Client: The target is the translation elongation factor EFTu-like domain-containing protein from Candidatus Curtissbacteria, and the binder is an antibody Fv.
Target sequence: MITNQKVGTVTHYYDKIQVAVVKLTKGDLKIGDKVEFLDKSGSPFTQTVSSMQIEHANIDIAKSGDEFGLKTEKPVKTNSPITKVA
Starting heavy and light chains: VH: QVQLVQSGAEVKKPGSSVKVSCKASGGTFSKYAISWVRQAPGQGLEWMGGIIPKYGTTNYAQKFQGRVTITADESTSTAYMELSSLRSEDTAVYYCARDDYFDYPFFLIFSAEMDIWGQGTTVTVSS VL: QSALTQPASVSASPGQSITISCTGTSSKDGVSNLVSWYQQHPGKAPKLLIFDVNERASGVSHRFSGSKSGNTASLTISGLQAEDEADYYCSSPTFDPGIVFGTGTKVTVL

Here is the predicted structure of the unmutated complex.
């Protein structure tokens, strides 16, 4: 089927607000894209990218090299990959 | 003690604009966010938008995007909400409220801990 | 930005306990795990009761308590009194950033 591609790493996770800090290392990430995370137990789950912020402002597109906040639907394992689902 | 005092009631015609003021006294204006919340007669609370004066950050609920402008003047400790292109369904009580916010390294959120509310400003839109 | 879902009304007799639910969508609309509750008497501004899911605001009676399980938060009012007759709203911050309110619950004391 469509091949998933690792696009970055979750460098920190804020549990109370369910926000991942993501360092993007490949490609881009847009509102509406589907991504795969690993939950706290290491099990994968997918979600749609619904909100991202960088420098205290909303962004619609994150680019390679960016470090930004991304709202998650459930807790994510720190130092785990984020993978774009094609 | 911190108080928020709003400007008085307004009667407006459809198609006009209204600007409501919200003056903070007795506290540090720049340490907080100010949110604007409206309530139509017999209806629930509806967040319109907010401002974080420290960063100049504003954000608006999608429903009001393009019609609402929220500003703050730190020298007078006053926030303003202006709603344009008024229609009858904009008839409501408009509240300002002091909110906290969480300031993270890459992002921020309002806390929704609105502990101090203005008295409300009734805006009536009628022809 | 979706509203949080609350029952439209709840009623009980004095001395009873009631629970008001507040359900966030499971959607990706950026609603956080933080929950606040507000009480509003007719003609008055809302009053903060609970923040951070279960923390009472200053001066709020211990008869009010908050909890959360999954995507559903709850406000419990124990020992219901006549003055508790009011409208109640849950609220959560969103990551946009913003705030969403619940649909509101009218509490009637019988």
């Amino acid at each position: 089927m469509i091949t998933n591609q690792k696009v970055g790493t979750v460098t920190h996770y804020y549990d109370k607000i369910q926000v991942a800090v993501v360092k993007l290392t490949k490609g881009d990430l847009k509102i509406g894209d589907k991504v795969e995370f690993l939950d706290k137990s290491g099990s994968p789950f997918t979600q749609t990218v619904s909100s991202m912020q960088i420098e205290h402002a909303n962004i619609d597109i994150a680019k390679s090299g960016d470090e930004f906040g991304l709202k998650t639907e459930k807790p994510v394992k720190t130092n785990s990959p984020i993978t774009k689902v094609a | 003690q911190v108080q928020l005092v709003q400007s008085g009631a307004e009667v407006k015609k459809p198609g006009s604009s209204v600007k409501v003021s919200c003056k903070a006294s007795g506290g540090t204006f720049s340490k907080y966010a100010i949110s604007w919340v409206r309530q139509a007669p017999g209806q629930g609370l509806e967040w319109m938008g907010g401002i974080i004066p420290k960063y100049g950050t504003t954000n608006y609920a999608q429903k009001f995007q393009g019609r609402v402008t929220i500003t703050a003047d730190e020298s007078t400790s006053t926030a303003y909400m202006e709603l344009s292109s008024l229609r009858s369904e904009d008839t409501a009580v408009y509240y300002c409220a002091r909110d906290d916010y969480f300031d993270y390294p890459f992002f921020l959120i309002f806390s929704a801990e609105m502990d101090i509310w203005g008295q409300g400003t009734t805006v009536t839109v009628s022809s | 930005q979706s509203a949080l879902t609350q029952p439209a009304s709840v009623s009980a007799s004095p001395g009873q306990s009631i629970t008001i639910s507040c359900t966030g969508t499971s959607s990706k609309d950026g609603v956080s795990n933080l929950v606040s509750w507000y009480q509003q008497h007719p003609g008055k501004a809302p009053k903060l009761l609970i923040f951070d899911v279960n923390e009472r605001a200053s001066g709020v009676s211990h008869r009010f308590s908050g909890s959360k399980s999954g995507n559903t938060a709850s406000l419990t009012i124990s020992g219901l009194q006549a003055e508790d007759e009011a409208d109640y709203y849950c609220s959560s911050p969103t990551f946009d950033p913003g705030i969403v309110f619940g649909t509101g619950t009218k509490v009637t004391v019988l």
Where does the binder sit?

Consultant: On the target's Tyr14 to Val19 stretch, the loop from Ser50 to Asn58, and the strand from Glu67 to Lys71. The heavy-chain third loop supplies most of the contacts, with Phe107 at its center; light-chain Phe95 covers the Ser51 to Gln53 side. Every structure and binding effect discussed here is computed, not measured. Residues are numbered sequentially along each chain.

Client: Does light-chain Lys28 to His with Val31 to Gln improve binding, or is it a liability?

Consultant: Neither; the mutant is predicted neutral, and the starting design stays the best. Both positions are in the first light-chain loop. Lys28 gives up its backbone hydrogen bond to the target's Ser50, while Gln31 gains one to the target's Lys71, where Val31 made only slight contact. One bond probably offsets the other.

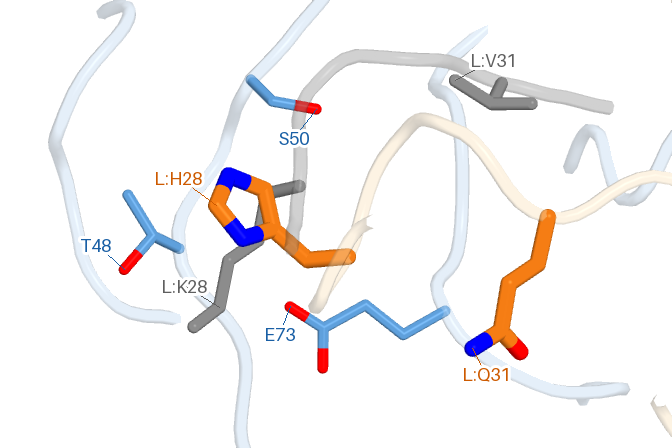
Light-chain Lys28 to His and Val31 to Gln near target Thr48, Ser50 and Glu73, with old side chains gray, new ones orange and target residues blue. In every panel, a dashed line is a polar contact in that particular model; the text follows the consensus of the predictions, so the two can differ.

Client: Up, down, or flat: binding after light-chain Ser32 to Asp with Leu34 to Met?

Consultant: Flat, by prediction, so neither substitution is kept. In the same loop, Asp32 still packs against the target's Ile17 and adds a salt bridge to its Lys71. Met34 holds Ile17 and reaches Lys16 as well. Heavy-chain Tyr104, however, loses its backbone hydrogen bond to the target's His56, which may cancel the benefit.

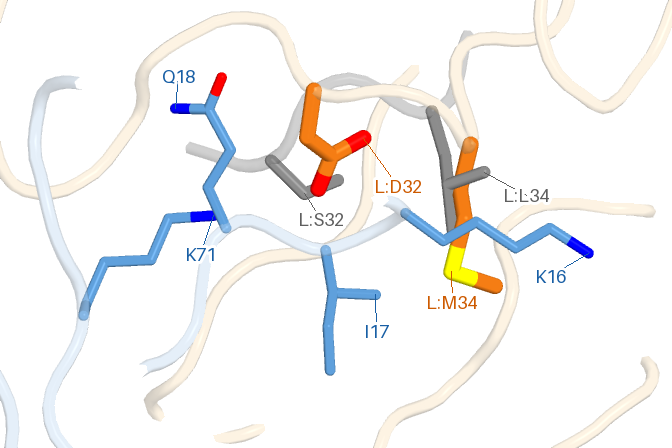
Light-chain Ser32 to Asp and Leu34 to Met, with target Lys16, Ile17, Gln18 and Lys71.

Client: Identify the impact of heavy-chain Phe106 to Gln, made with light-chain Asp96 to Thr.

Consultant: Predicted binding strength increases, and this mutant becomes the best design so far. In the third heavy-chain loop, Gln106 keeps Phe106's packing on the target's Val21 and Glu67, adds Phe68, and preserves the backbone pairing with Glu55 and His56. In the third light-chain loop, Thr96 keeps the backbone hydrogen bond to the target's Asn58. Polar Gln may suit the surroundings of charged Glu67 better than Phe, but the two substitutions are not separated here.

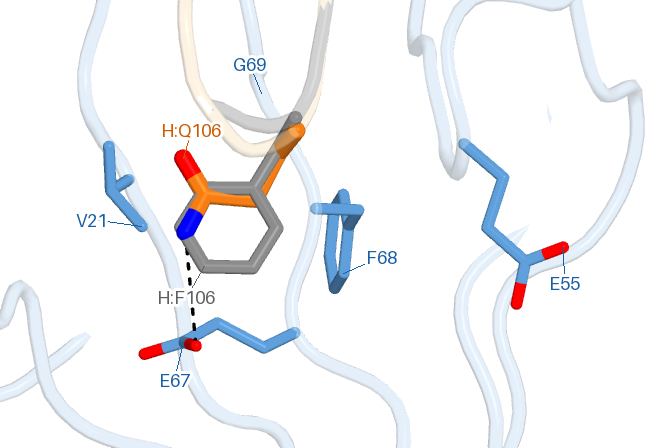
Heavy-chain Phe106 to Gln beside target Val21, Glu55, Glu67, Phe68 and Gly69.

Client: Is binding preserved with heavy-chain Tyr55 to Thr and light-chain Asp52 to Tyr, both in second loops?

Consultant: Yes, essentially preserved in the prediction, so the best design so far is unchanged. Thr55 loses Tyr55's packing on the target's His56. Tyr52 trades Asp52's salt bridge with the target's Lys16 for packing on that residue. Heavy-chain Phe102 gains contact with Ile17, while Phe107 loses Gly69. These shifts plausibly balance, which suggests neither original side chain is critical.

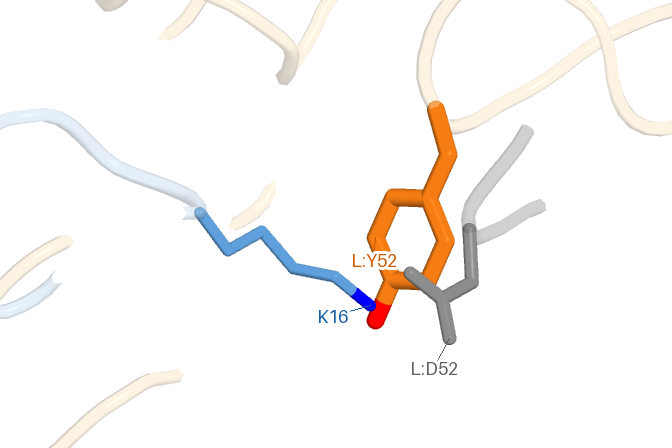
Light-chain Asp52 to Tyr next to target Lys16.

Client: Would heavy-chain Asp103 to Glu be a gain or a loss?

Consultant: Neither one, as modelled, and the best design so far keeps Asp103. This third-loop residue hydrogen-bonds to the target's His56; Glu103 packs against His56 instead. On the light chain, Ser32 now packs on Ile17 and Asn33 hydrogen-bonds to the backbone of Asp15. Since the negative charge is retained, a small effect is unsurprising.

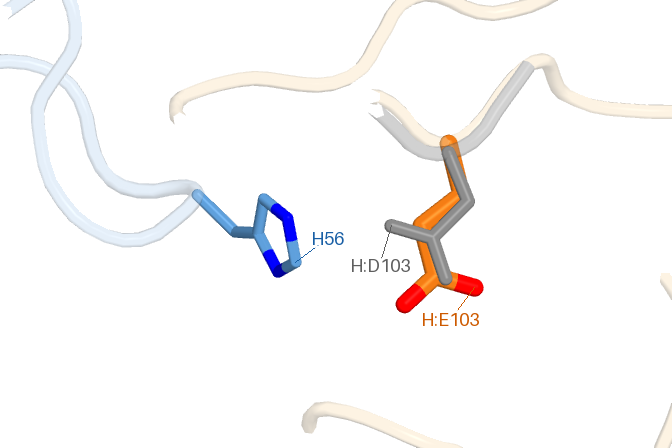
Heavy-chain Asp103 to Glu facing target His56.

Client: Does heavy-chain Phe107 to Met improve binding, or is it a liability?

Consultant: It's a predicted liability, and Phe107 stays. Phe107 packs on the target's Tyr14, Ile17, Val19, Gln53 and Gly69; Met107 keeps only the last three. Phe102 moves onto Lys16 and Ile17, and Gln106 hydrogen-bonds to Tyr14, but these gains don't compensate. Met lacks the broad aromatic face that probably lets Phe cover this greasy patch.

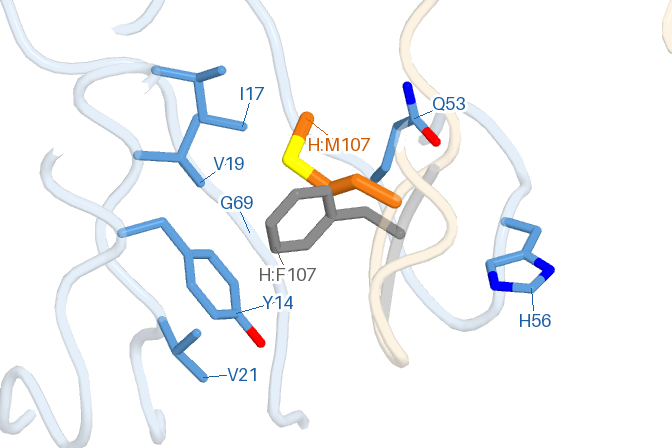
Heavy-chain Phe107 to Met among target Tyr14, Ile17, Val19, Val21, Gln53, His56 and Gly69.

Client: Up, down, or flat: binding after light-chain Thr96 to Trp?

Consultant: Down, according to the prediction, so Thr96 remains. The contacts don't explain it: Trp96 makes the same backbone hydrogen bond to the target's Asn58 as Thr96. Trp's much larger side chain may simply fit poorly at this position.

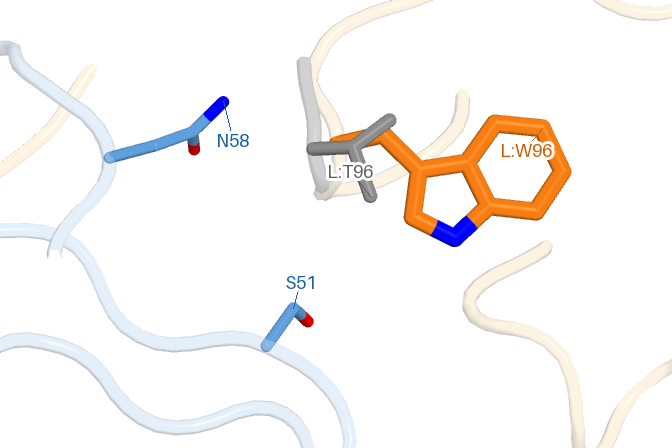
Light-chain Thr96 to Trp near target Ser51 and Asn58.

Client: Identify the impact of heavy-chain Tyr104 to Asp.

Consultant: Binding strength is predicted to increase greatly, and this mutant becomes the best design so far. Tyr104 packs on the target's Tyr14 and Ile17. Asp104 still touches Tyr14, adds a hydrogen bond to it, and keeps the backbone bond to His56. Around it, Phe102 settles on Tyr14 and Ile17, and Gln106's side chain hydrogen-bonds to Glu55's backbone. Asp103 loses His56, Gln106 loses Val21 and Phe107 loses Gly69. The smaller, polar Asp probably satisfies Tyr14 while leaving Phe102 room to cover the greasy surface.

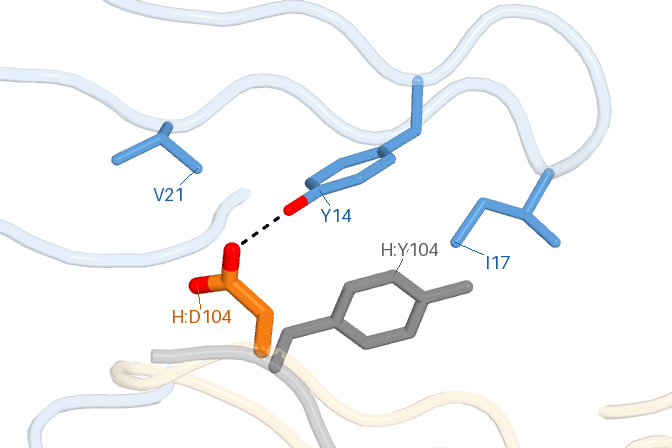
Heavy-chain Tyr104 to Asp with target Tyr14, Ile17 and Val21.

Client: Is binding preserved when heavy-chain Phe107 to Met is paired with light-chain Phe95 to Lys?

Consultant: No, it's predicted to be greatly reduced, and both Phe residues stay. Phe107 packs on the target's Tyr14, Ile17, Val19 and Gln53. Phe95 spans Val19, Ser51, Met52, Gln53 and Gly69 to Lys71, with a backbone bond to Gln53. In the mutant, neither new residue can be placed reliably, so no replacement contacts can be read. Met107 alone looked harmful in an earlier background; charged Lys95 probably adds to the damage, though it isn't tested alone.

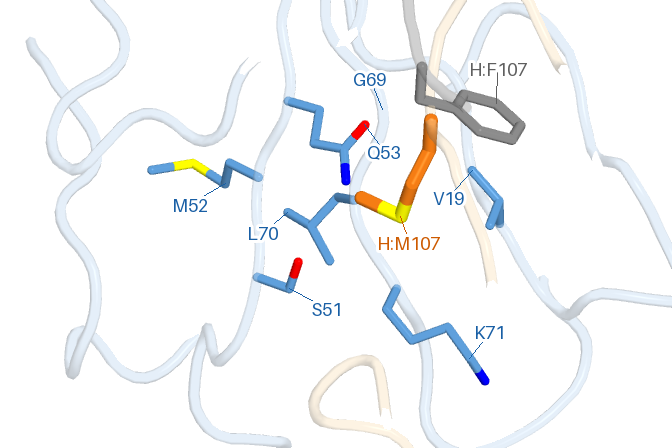
Heavy-chain Phe107 to Met, with target Val19, Ser51, Met52, Gln53, Gly69, Leu70 and Lys71.

Client: Would heavy-chain Asp103 to Glu with light-chain Ser32 to Phe be a gain or a loss?

Consultant: A gain, by prediction, and both substitutions carry forward in the new best design so far. Neither position has a steady target contact before or after. Nearby, light-chain Val31 now packs on the target's Lys71 and Asn33 hydrogen-bonds to Gln18, while Asp52 loses its packing on Lys16. The benefit may therefore be indirect. Glu103 alone was neutral in an earlier background, which hints at Phe32 without proving its role.

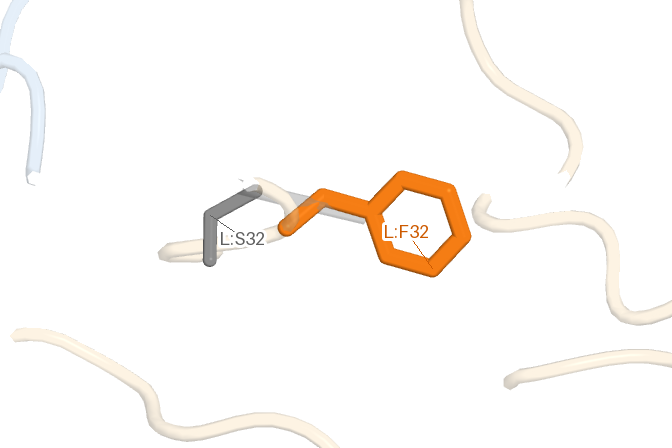
Light-chain Ser32 to Phe, with no target residue close enough to be drawn.

Client: Does heavy-chain Tyr55 to Phe with light-chain Asp52 to Pro improve binding, or is it a liability?

Consultant: Neither; it's predicted neutral, and the best design so far stands. Phe55 still packs on the target's His56, as Tyr55 does. Pro52 loses the salt bridge with Lys16 and hardly contacts it. As with Tyr52 earlier, losing that charge pair has little visible cost, perhaps because it contributes little.

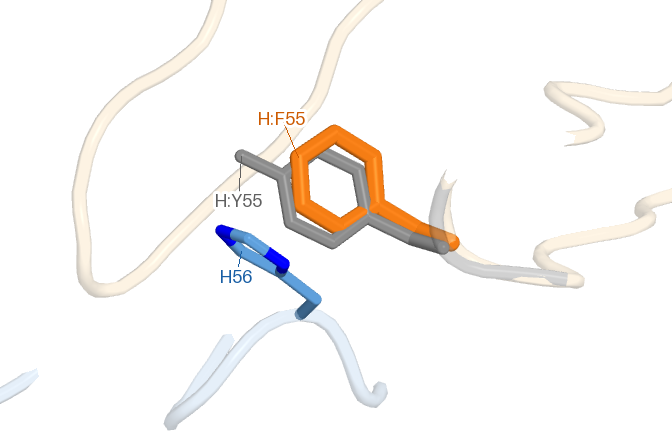
Heavy-chain Tyr55 to Phe against target His56.

Client: Up, down, or flat: binding after light-chain Gly30 to Asp with Asn33 to Glu?

Consultant: Flat in the prediction, so neither is adopted. Gly30's backbone bond to the target's Lys71 gives way to a hydrogen bond from Asp30 to Ser51. Glu33 loses Asn33's bonds to Gln18 and the backbone of Lys16. Phe32 swings onto Ile17, Val19 and Lys71, but Val31 leaves Ile17 and Lys71, and Leu34 leaves Ile17. Gains and losses seem to offset.

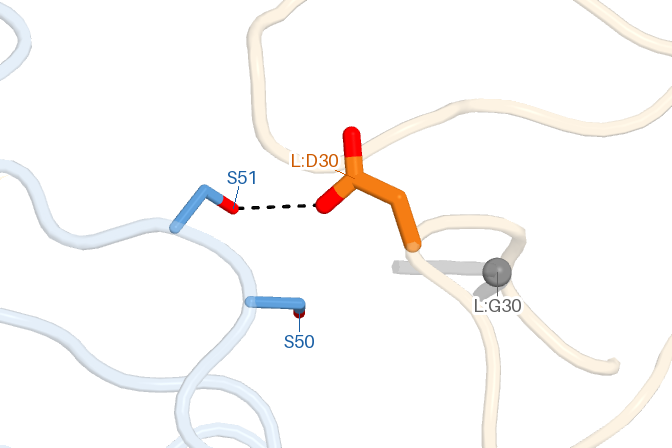
Light-chain Gly30 to Asp near target Ser50 and Ser51.

Client: Identify the impact of light-chain Thr96 to Asn.

Consultant: Predicted binding strength is unaffected, and Thr96 stays. Asn96 loses the backbone hydrogen bond to the target's Asn58, leaving only slight contact with Asn58 and Ser51. That bond therefore seems to matter little, and a modest polar side chain is tolerated.

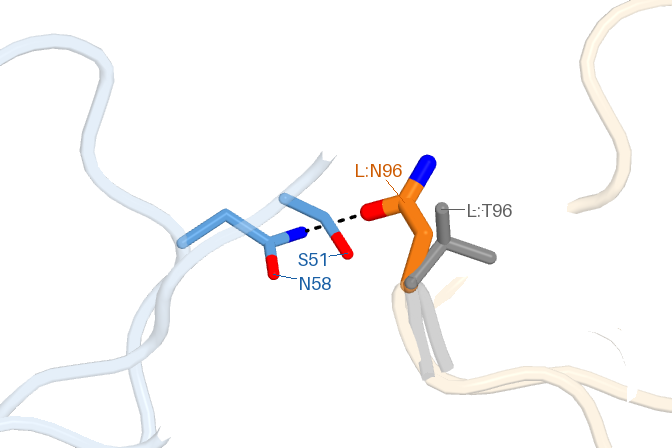
Light-chain Thr96 to Asn beside target Ser51 and Asn58.

Client: Is binding preserved with heavy-chain Asn59 to Ile and Leu108 to Thr?

Consultant: No, it's predicted to be reduced, and the best design so far is unchanged. Thr108 keeps Leu108's backbone bond to the target's Gln53 and its packing on His56. Ile59, in the second loop, loses a marginal touch on Asn58. On the light chain, Asn33 loses Gln18 and Thr96 loses Asn58, while Lys28 gains Glu73, and Asn33 and Asp52 pack on Lys16. The contacts don't settle the cause; greasy Ile near polar Asn58 is one possibility.

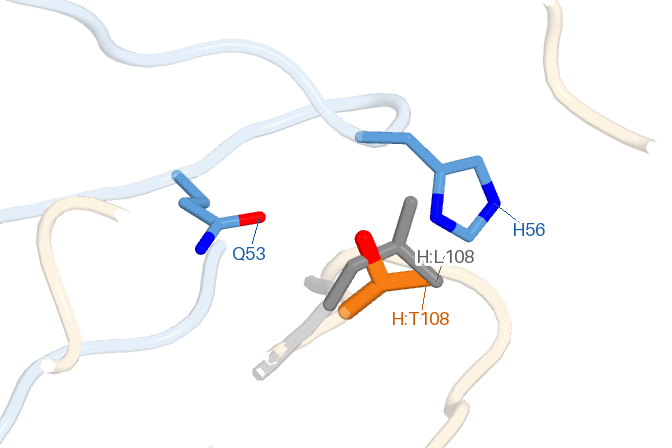
Heavy-chain Leu108 to Thr with target Gln53 and His56.

Client: Would heavy-chain Phe102 to Tyr with Gln106 to Phe be a gain or a loss?

Consultant: A loss, and a large one by prediction, so both are rejected. Tyr102 shifts from the target's Tyr14 and Ile17 to Lys16 and Ile17. Phe106 packs on Val21, Glu67, Phe68 and Gly69, but loses Gln106's side-chain bond to Glu55's backbone and the backbone pairing there. Asp104 also loses its bond to Tyr14, Pro105 its backbone bond to His56, and Phe107 its packing on Tyr14. Phe cannot replace Gln's side-chain hydrogen bond, a likely part of the cost, though the pair isn't separated.

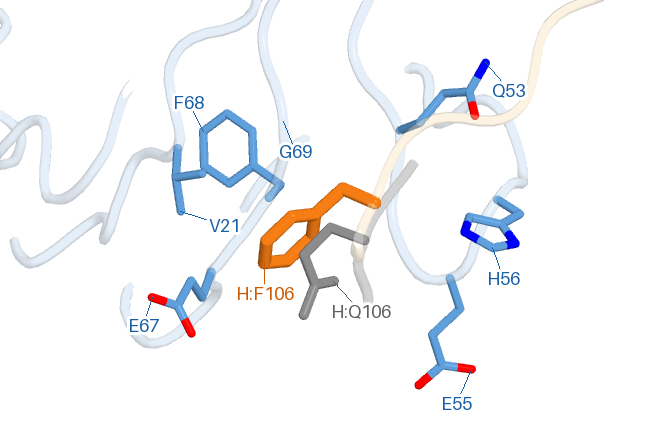
Heavy-chain Gln106 to Phe with target Val21, Gln53, Glu55, His56, Glu67, Phe68 and Gly69.

Client: Which design finishes best?

Consultant: The one carrying heavy-chain Glu103, Asp104 and Gln106 with light-chain Phe32 and Thr96. Its predicted binding is far better than the starting design's.
Final heavy and light chains: VH: QVQLVQSGAEVKKPGSSVKVSCKASGGTFSKYAISWVRQAPGQGLEWMGGIIPKYGTTNYAQKFQGRVTITADESTSTAYMELSSLRSEDTAVYYCARDDYFEDPQFLIFSAEMDIWGQGTTVTVSS VL: QSALTQPASVSASPGQSITISCTGTSSKDGVFNLVSWYQQHPGKAPKLLIFDVNERASGVSHRFSGSKSGNTASLTISGLQAEDEADYYCSSPTFTPGIVFGTGTKVTVL

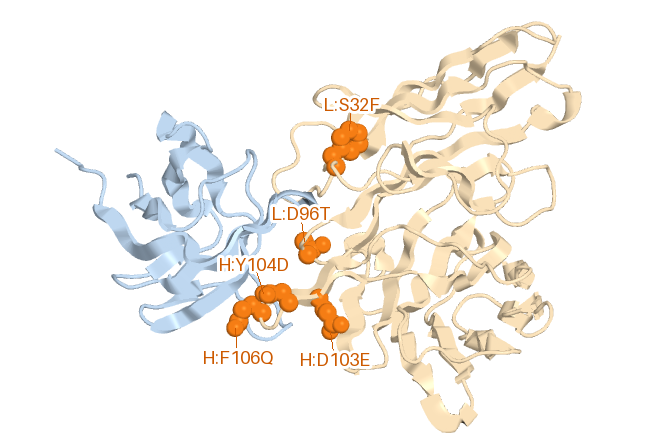
The whole final complex, target pale blue and binder pale orange, with the side chains that differ from the start as orange spheres.

Client: What does this target want from a binder?

Consultant: The predictions favor an aromatic core with polar partners around it. Keep heavy-chain Phe107 over the target's Tyr14, Ile17, Val19 and Gln53; Met is worse there even alone. Keep light-chain Phe95 over the neighboring loop and strand, though its role is tested only alongside Met107. At heavy-chain 104, a compact, acidic Asp facing Tyr14 is the clearest single gain. Phe102 beside it and Gln106 near Glu55 also look favorable, but the evidence for each comes from paired substitutions.

At light-chain 96, Thr or Asn serves and bulky Trp is best avoided. Phe at light-chain 32 may help indirectly. Heavy-chain 55 and 103 and light-chain 52 tolerate change, so they are weaker places to seek large gains. Pairing Ile59 with Thr108 on the heavy chain is also disfavored, for reasons that remain unclear.